User: Burying a charged or polar group costs it its water, so a binder has to supply a partner in return. How does a nanobody manage that on an Imm32 family immunity protein from Pseudomonadota, at a site mixing acids, histidines and hydrophobic side chains?

The target is: MSEAAYEPKGENLATMIKLPSFAATATQVDCDESITLDELTLFATPETFRALGLFFINAALDLDLHSKDHIHLQDSIENFSTDEHCDIILVNKKIVTAN

The starting nanobody, numbered sequentially, is: QVQLQESGGGLVQAGGSLRLSCKASGILVSRSEMTWYRQAPGKERELVALIFPGGLALTVDSVKGRFTISRDNVQNTVYLEMNNLKPEDTAVYYCNARVSRTGVEYWGQGTQVTVSS

This is the structural model for those sequences.
Amino acid sequence: MSEAAYEPKGENLATMIKLPSFAATATQVDCDESITLDELTLFATPETFRALGLFFINAALDLDLHSKDHIHLQDSIENFSTDEHCDIILVNKKIVTAN
Amino acid sequence: QVQLQESGGGLVQAGGSLRLSCKASGILVSRSEMTWYRQAPGKERELVALIFPGGLALTVDSVKGRFTISRDNVQNTVYLEMNNLKPEDTAVYYCNARVSRTGVEYWGQGTQVTVSS
Repeated sequence: MSEAAYEPKGENLATMIKLPSFAATATQVDCDESITLDELTLFATPETFRALGLFFINAALDLDLHSKDHIHLQDSIENFSTDEHCDIILVNKKIVTAN
Repeated sequence: QVQLQESGGGLVQAGGSLRLSCKASGILVSRSEMTWYRQAPGKERELVALIFPGGLALTVDSVKGRFTISRDNVQNTVYLEMNNLKPEDTAVYYCNARVSRTGVEYWGQGTQVTVSS
């Protein structure tokens, strides 16, 4: 409760982030159908989560500044490996629409 | 050897329809991110529509409701259905494939679409 003592107005007891709606889908290797997700679990270290945070921030800037339709994590890290990483694809809803 | 071959372009009156095809060999469209781009003279190439390996299809706002990307995994072909065509849709349309997991990209030669008023 002390960590929640200074809450932003607009949401009771919530931490500071207001998040617009988004959707997530997942594709398995060698499957040609994806599934819509209600929940995503990432299993990694805090170091990895900091790096992914930086990826999200930089990708958001790039999507805006260059009006890109989407960005792959695979293209944004030097040592991407399908054995050690899952690709994350950020699709820009400002310029593309799902059918 | 990978090849992408576009077809179905041509001259059409405003309000008309065309279906573009991109036939692939050497890769599977079902395991690739397949994208239609277009480039008008003097302009930068721009995305029109894409379909992910899992079947999620996306279009840009300027063609929303008029263009539809689809694929036939048996024929290994991607389509762009274009309806209610406008003169501003005039461009060379390119097929692109990004192979899943490797990220390697391939381009077709393009097909001209010309929409007269």

Reply: It has to match both shape and chemistry, and each substitution tests that match against the template, the best design so far. All structures and binding effects here are computed, not measured.

User: Binder R31, in CDR1, packs against target D30 and forms a salt bridge with it. How would binding shift with R31L?

Reply: It would probably not shift, so the template stays. Leucine still packs on D30, suggesting the salt bridge is dispensable.

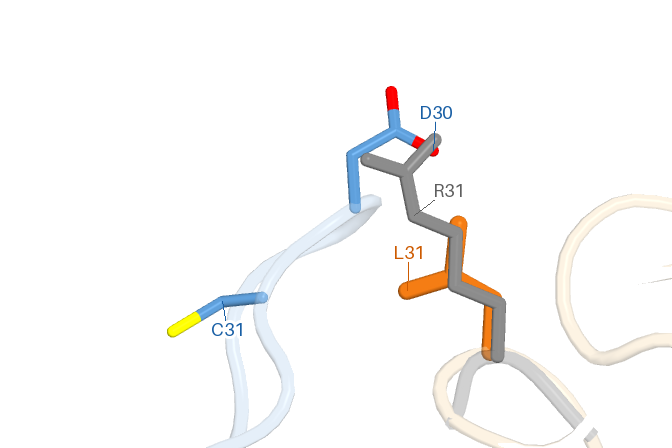
R31L beside target D30 and C31, with the old side chain gray, the new one orange and target residues blue. Throughout, dashed lines are the polar contacts of just the one model drawn; the description keeps to bonds found in a majority of the models.

User: In CDR2, F52 packs on target H70, I89 and V91. In CDR3, R98 engages target H72, Q74 and D75, while R101 touches target Q74 and T82. What would you expect from F52D/R98F/R101M?

Reply: Probably much weaker binding, with no reliable pose. Putting an acid against hydrophobic residues and removing R98's salt bridge with D75 could both hurt.

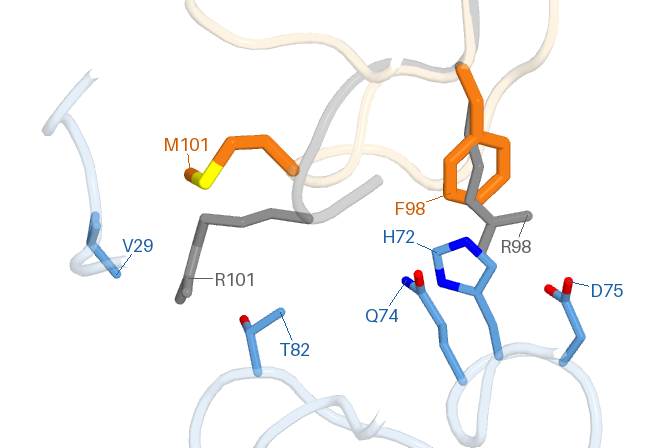
R101M and R98F overlaid on the earlier pose, near target V29, H72, Q74, D75 and T82.

User: Binder S30 grazes target D32, G54 hydrogen-bonds through its backbone to target S34, and L58 packs on target V91 and V96 to A98. How would S30T/G54I/L58F compare?

Reply: Its predicted affinity is far lower, and its placement uncertain. Added bulk at 54 or 58 may crowd the interface, but neither is tested alone.

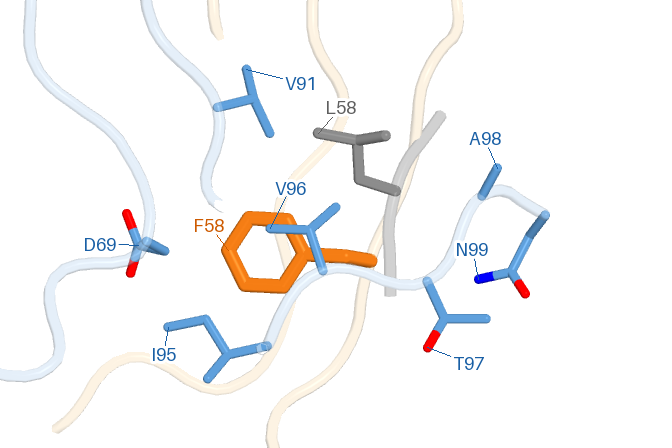
L58F near target V91 and I95 to N99.

User: Binder E33 hydrogen-bonds to target H70 and H72. Does changing it along with the D30 and S34 contacts, as R31N/E33H/G54N, favour binding?

Reply: The prediction strongly disfavours it and settles on no pose. Losing the histidines' carboxylate partner, or glycine's backbone freedom, may be responsible.

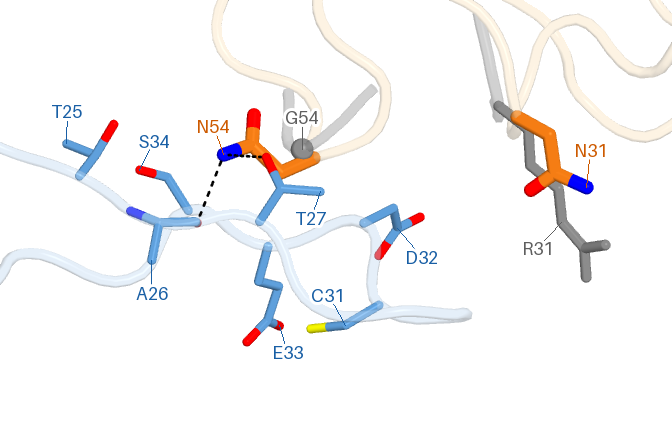
G54N and R31N near target T25 to T27 and C31 to S34.

User: Binder P53 only brushes target C31 and D32. What happens with P53S/L58E/R98Y, which also replaces the side chains facing target V91 and D75?

Reply: Predicted binding gets much weaker, with no dependable pose. Glutamate seems ill suited to the valines, and tyrosine cannot form a salt bridge.

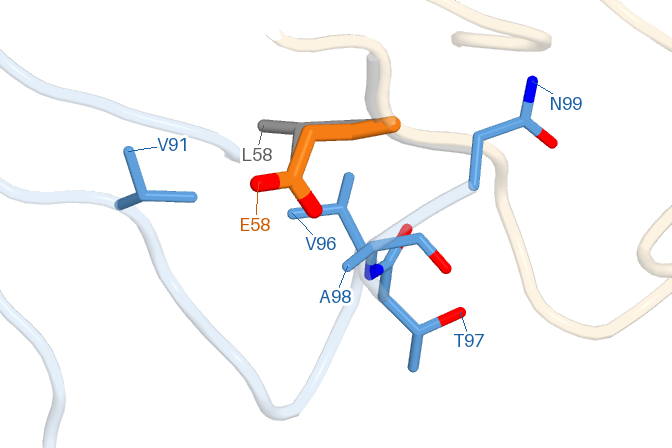
L58E near target V91 and V96 to N99.

User: R101 hydrogen-bonds to target T82 and, through its backbone, to Q74. Is R101L an improvement?

Reply: No, the prediction is roughly equal, and the template stays. Leucine keeps the backbone bond and packs on target V29 and T82, perhaps offsetting the lost hydrogen bond.

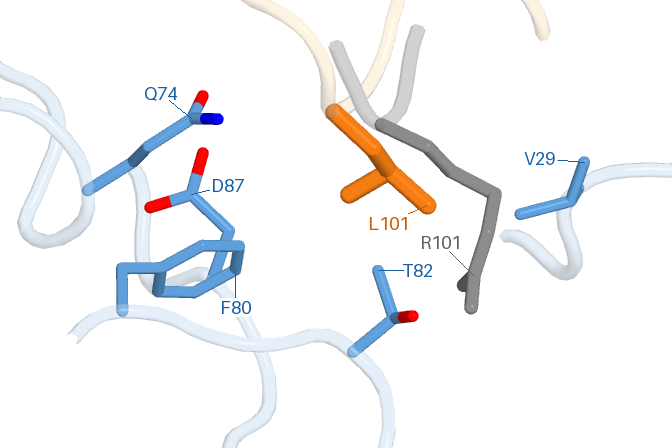
R101L among target V29, Q74, F80, T82 and D87.

User: How would binding shift with R31L/L58A/R98H, altering the contacts with target D30, V91 and D75?

Reply: It would likely weaken sharply, and no convincing pose emerges. R31L alone is neutral, so suspicion falls on the shorter side chains at 58 and 98.

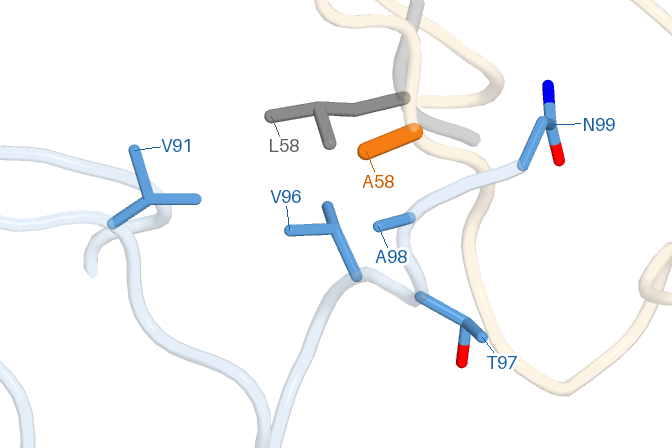
L58A near target V91 and V96 to N99.

User: Binder E33 and F52 both rest on target H70, while V104 in CDR3 has no steady contact. What do you expect from E33R/F52T/V104R?

Reply: Probably a large loss, with the pose unresolved. Reversing the charge beside the histidines and removing the aromatic ring are both plausible causes.

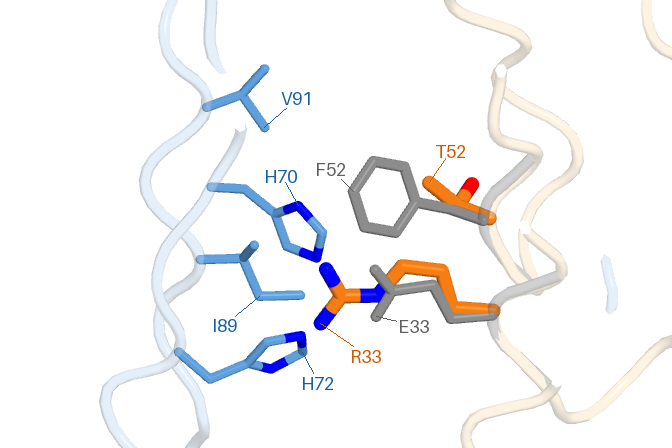
E33R and F52T overlaid on the earlier pose, near target H70, H72, I89 and V91.

User: In CDR2, L50 grazes target H70, and T59 pairs backbones with target T97. How would R31L/L50I/T59F, which also changes the D30 contact, compare?

Reply: Its predicted affinity is far higher, and it becomes the template. L31 packs on D30, I50 still only grazes H70, and F59 keeps the backbone pairing while packing on target N99. Framework K64 and G65 gain hydrogen bonds to the target's tail, T97 to N99, as A57 and D61 lose theirs. The ring may reseat that tail, though this candidate cannot apportion credit.

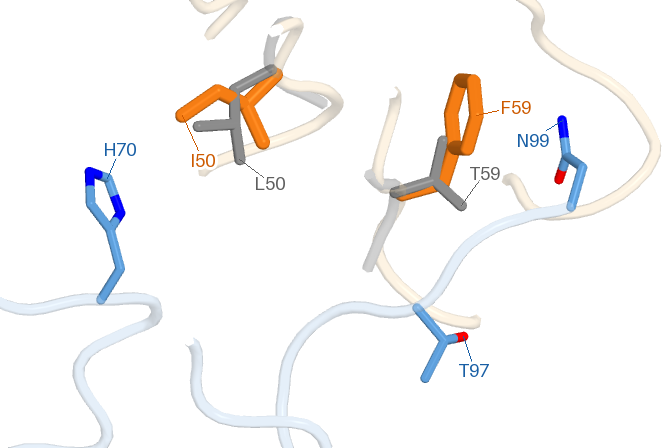
T59F and L50I with target H70, T97 and N99.

User: R98 hydrogen-bonds to target H72 and Q74 and forms a salt bridge with D75. Does R98T favour binding?

Reply: It is strongly disfavoured in the prediction. Threonine makes no steady contact, apparently lacking the reach and charge this polar patch needs.

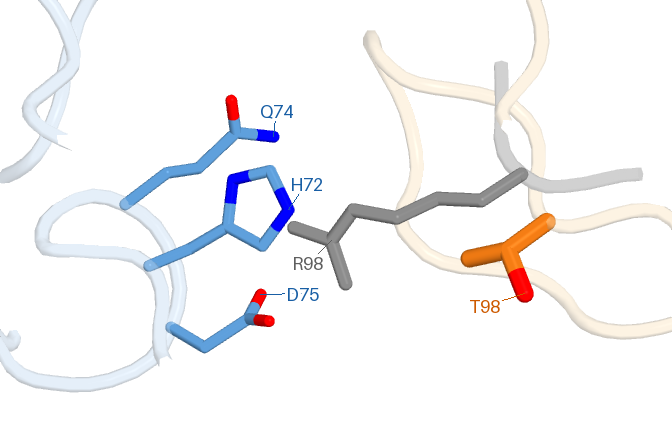
R98T facing target H72, Q74 and D75.

User: F59 pairs with target T97 and packs on N99. What happens if it reverts, with F59T?

Reply: Predicted binding gets much weaker. Threonine keeps the pairing and hydrogen-bonds to N99, but the K64 and G65 bonds disappear. This isolates phenylalanine as important to the earlier gain, probably through how it holds the tail.

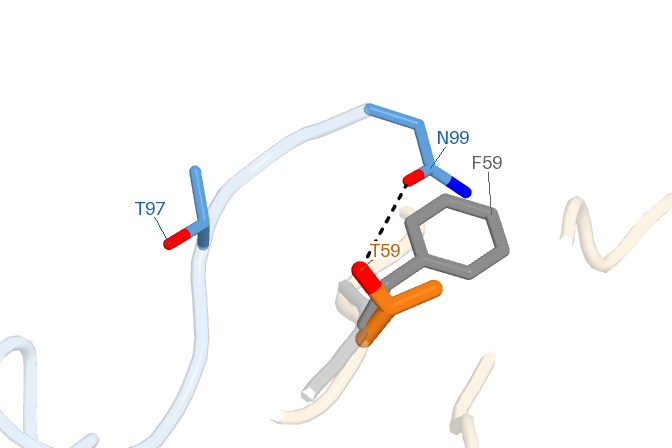
F59T beside target T97 and N99.

User: F52 covers target H70, I89 and V91. Is F52H an improvement?

Reply: No, it is a large predicted step backward, without a trustworthy pose. A smaller, more polar ring presumably suits this hydrophobic patch poorly.

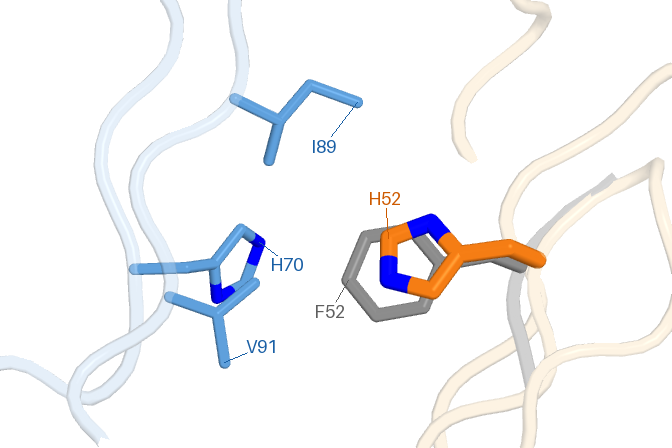
F52H near target H70, I89 and V91.

User: G55, in CDR2, hardly reaches target D32. How would binding shift with G55K?

Reply: Probably very little, and the template stays. Lysine forms salt bridges with target D32 and E33, but binder L31 loses its packing on D30, and F52 on V91. Exposed charge pairs may also barely repay their desolvation.

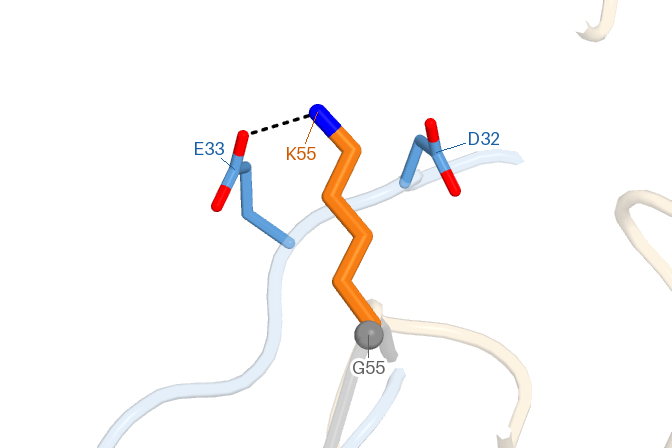
G55K beside target D32 and E33.

User: L31 packs on target D30, R98 holds H72, Q74 and D75, and G103 in CDR3 skims Q74. What would L31I/R98N/G103P do?

Reply: Probably weaken binding greatly. None of the new residues keeps a steady contact. Losing arginine could suffice, judging by R98T, though the others may contribute.

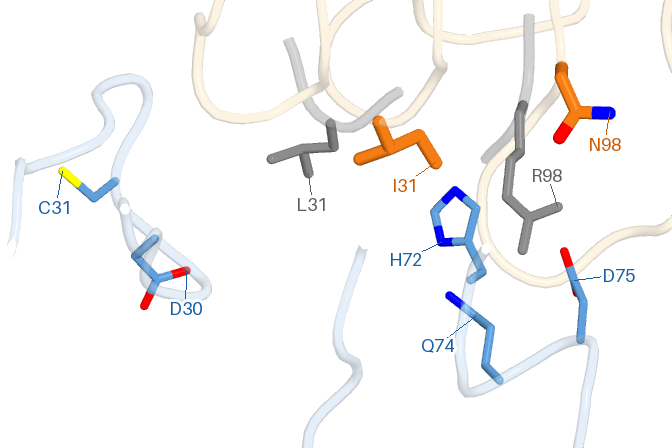
R98N and L31I with target D30, C31, H72, Q74 and D75.

User: Binder E33 packs on target H70 and hydrogen-bonds to both H70 and H72. How would E33M compare?

Reply: Its predicted affinity is lower. Methionine retains the packing but not the hydrogen bonds, and binder F52 and L58 slip off target V91. The carboxylate seems to help position its neighbours.

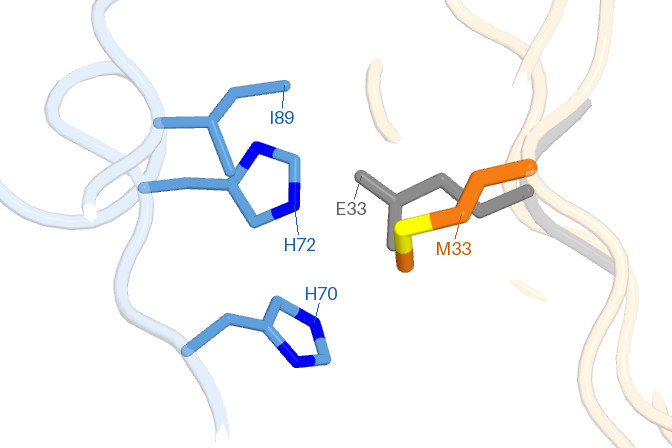
E33M near target H70, H72 and I89.

User: Does F52S/F59N/R98L, replacing the side chains on target I89, N99 and D75, favour binding?

Reply: The prediction disfavours it heavily and leaves the pose undefined. Each of these positions is sensitive when changed alone, so the losses may compound.

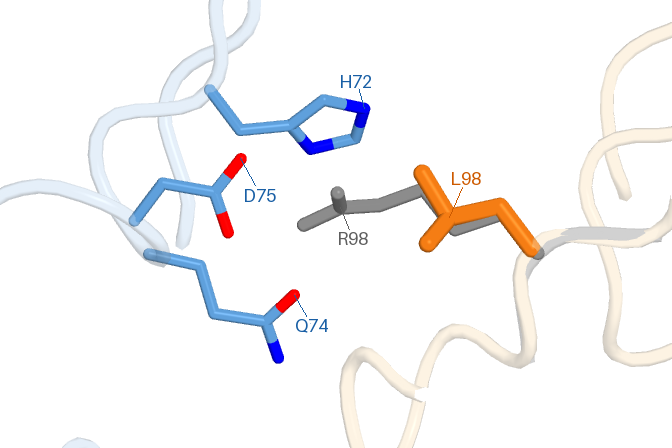
R98L overlaid on the earlier pose, near target H72, Q74 and D75.

User: What happens with F52S/F59I/R98N at those same contacts?

Reply: Predicted binding is again much weaker, with no credible pose. With F52 and R98 both gone, this says little about isoleucine at 59.

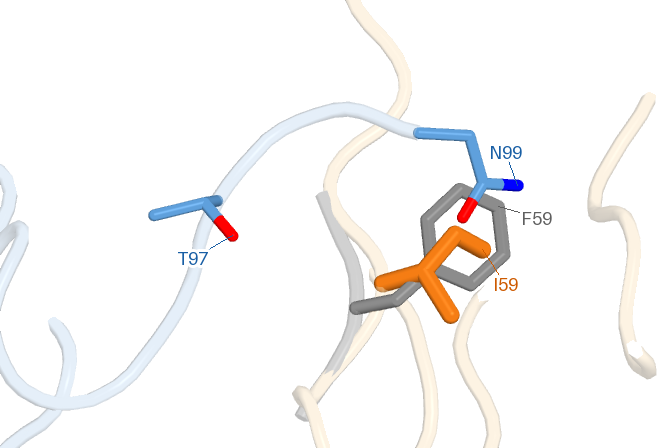
F59I overlaid on the earlier pose, near target T97 and N99.

User: P53, in CDR2, makes only glancing contact with target D32. Is P53R an improvement?

Reply: Yes, a predicted improvement, and it becomes the template. Arginine packs on target T27 and hydrogen-bonds to the backbone of Q28 and C31, although L58 loses contact with V91. Its long side chain probably helps by reaching carbonyls that proline cannot bond to.

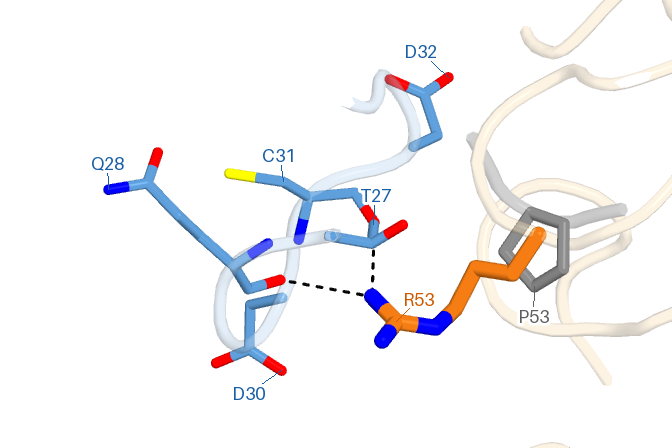
P53R beside target T27, Q28 and D30 to D32.

User: L31 packs on target D30, F52 covers H70, I89 and V91, and R101's backbone bonds to Q74. How would binding shift with L31F/F52Y/R101K?

Reply: It would likely weaken. All those contacts survive, and F31 adds packing on target C31, so the contacts do not explain the decline.

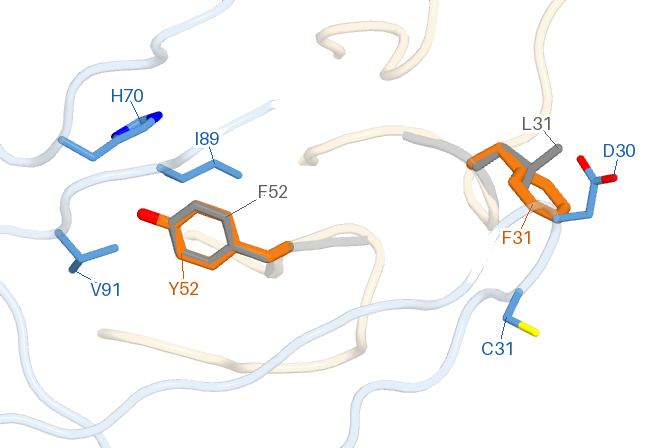
F52Y and L31F with target D30, C31, H70, I89 and V91.

User: Which design comes out best?

Reply: The one carrying R31L/L50I/P53R/T59F, predicted to bind far better than the start, with a confidently modelled interface.

Its sequence is: QVQLQESGGGLVQAGGSLRLSCKASGILVSLSEMTWYRQAPGKERELVAIIFRGGLALFVDSVKGRFTISRDNVQNTVYLEMNNLKPEDTAVYYCNARVSRTGVEYWGQGTQVTVSS

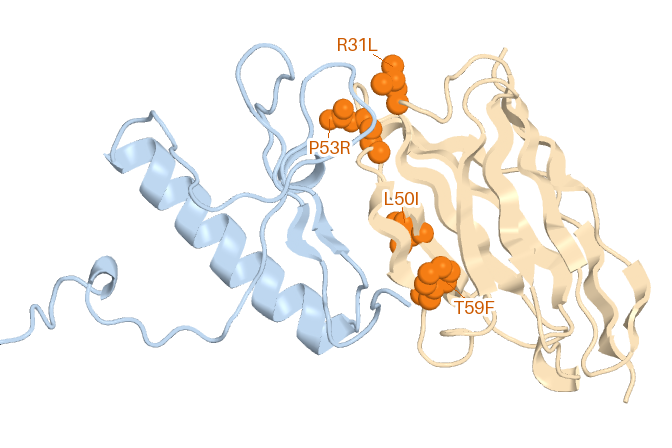
The final complex, with the target pale blue, the binder pale orange and side chains that differ from the start as orange spheres.

User: What does this target want from a binder?

Reply: The predictions favour phenylalanine at binder 52 against target H70, I89 and V91, and at 59 against the tail. They favour glutamate at 33 for the histidines, arginine at 98 for H72, Q74 and D75, and arginine at 53 for the backbone of Q28 and C31. Keeping G54 and L58 looks prudent, though neither is changed alone.

Binder positions 31 and 101 tolerate leucine, and a lysine at 55 brings no predicted gain despite its salt bridges. Avoid small or polar replacements for the phenylalanines, removing the carboxylate at 33, or shortening and neutralizing the side chain at 98.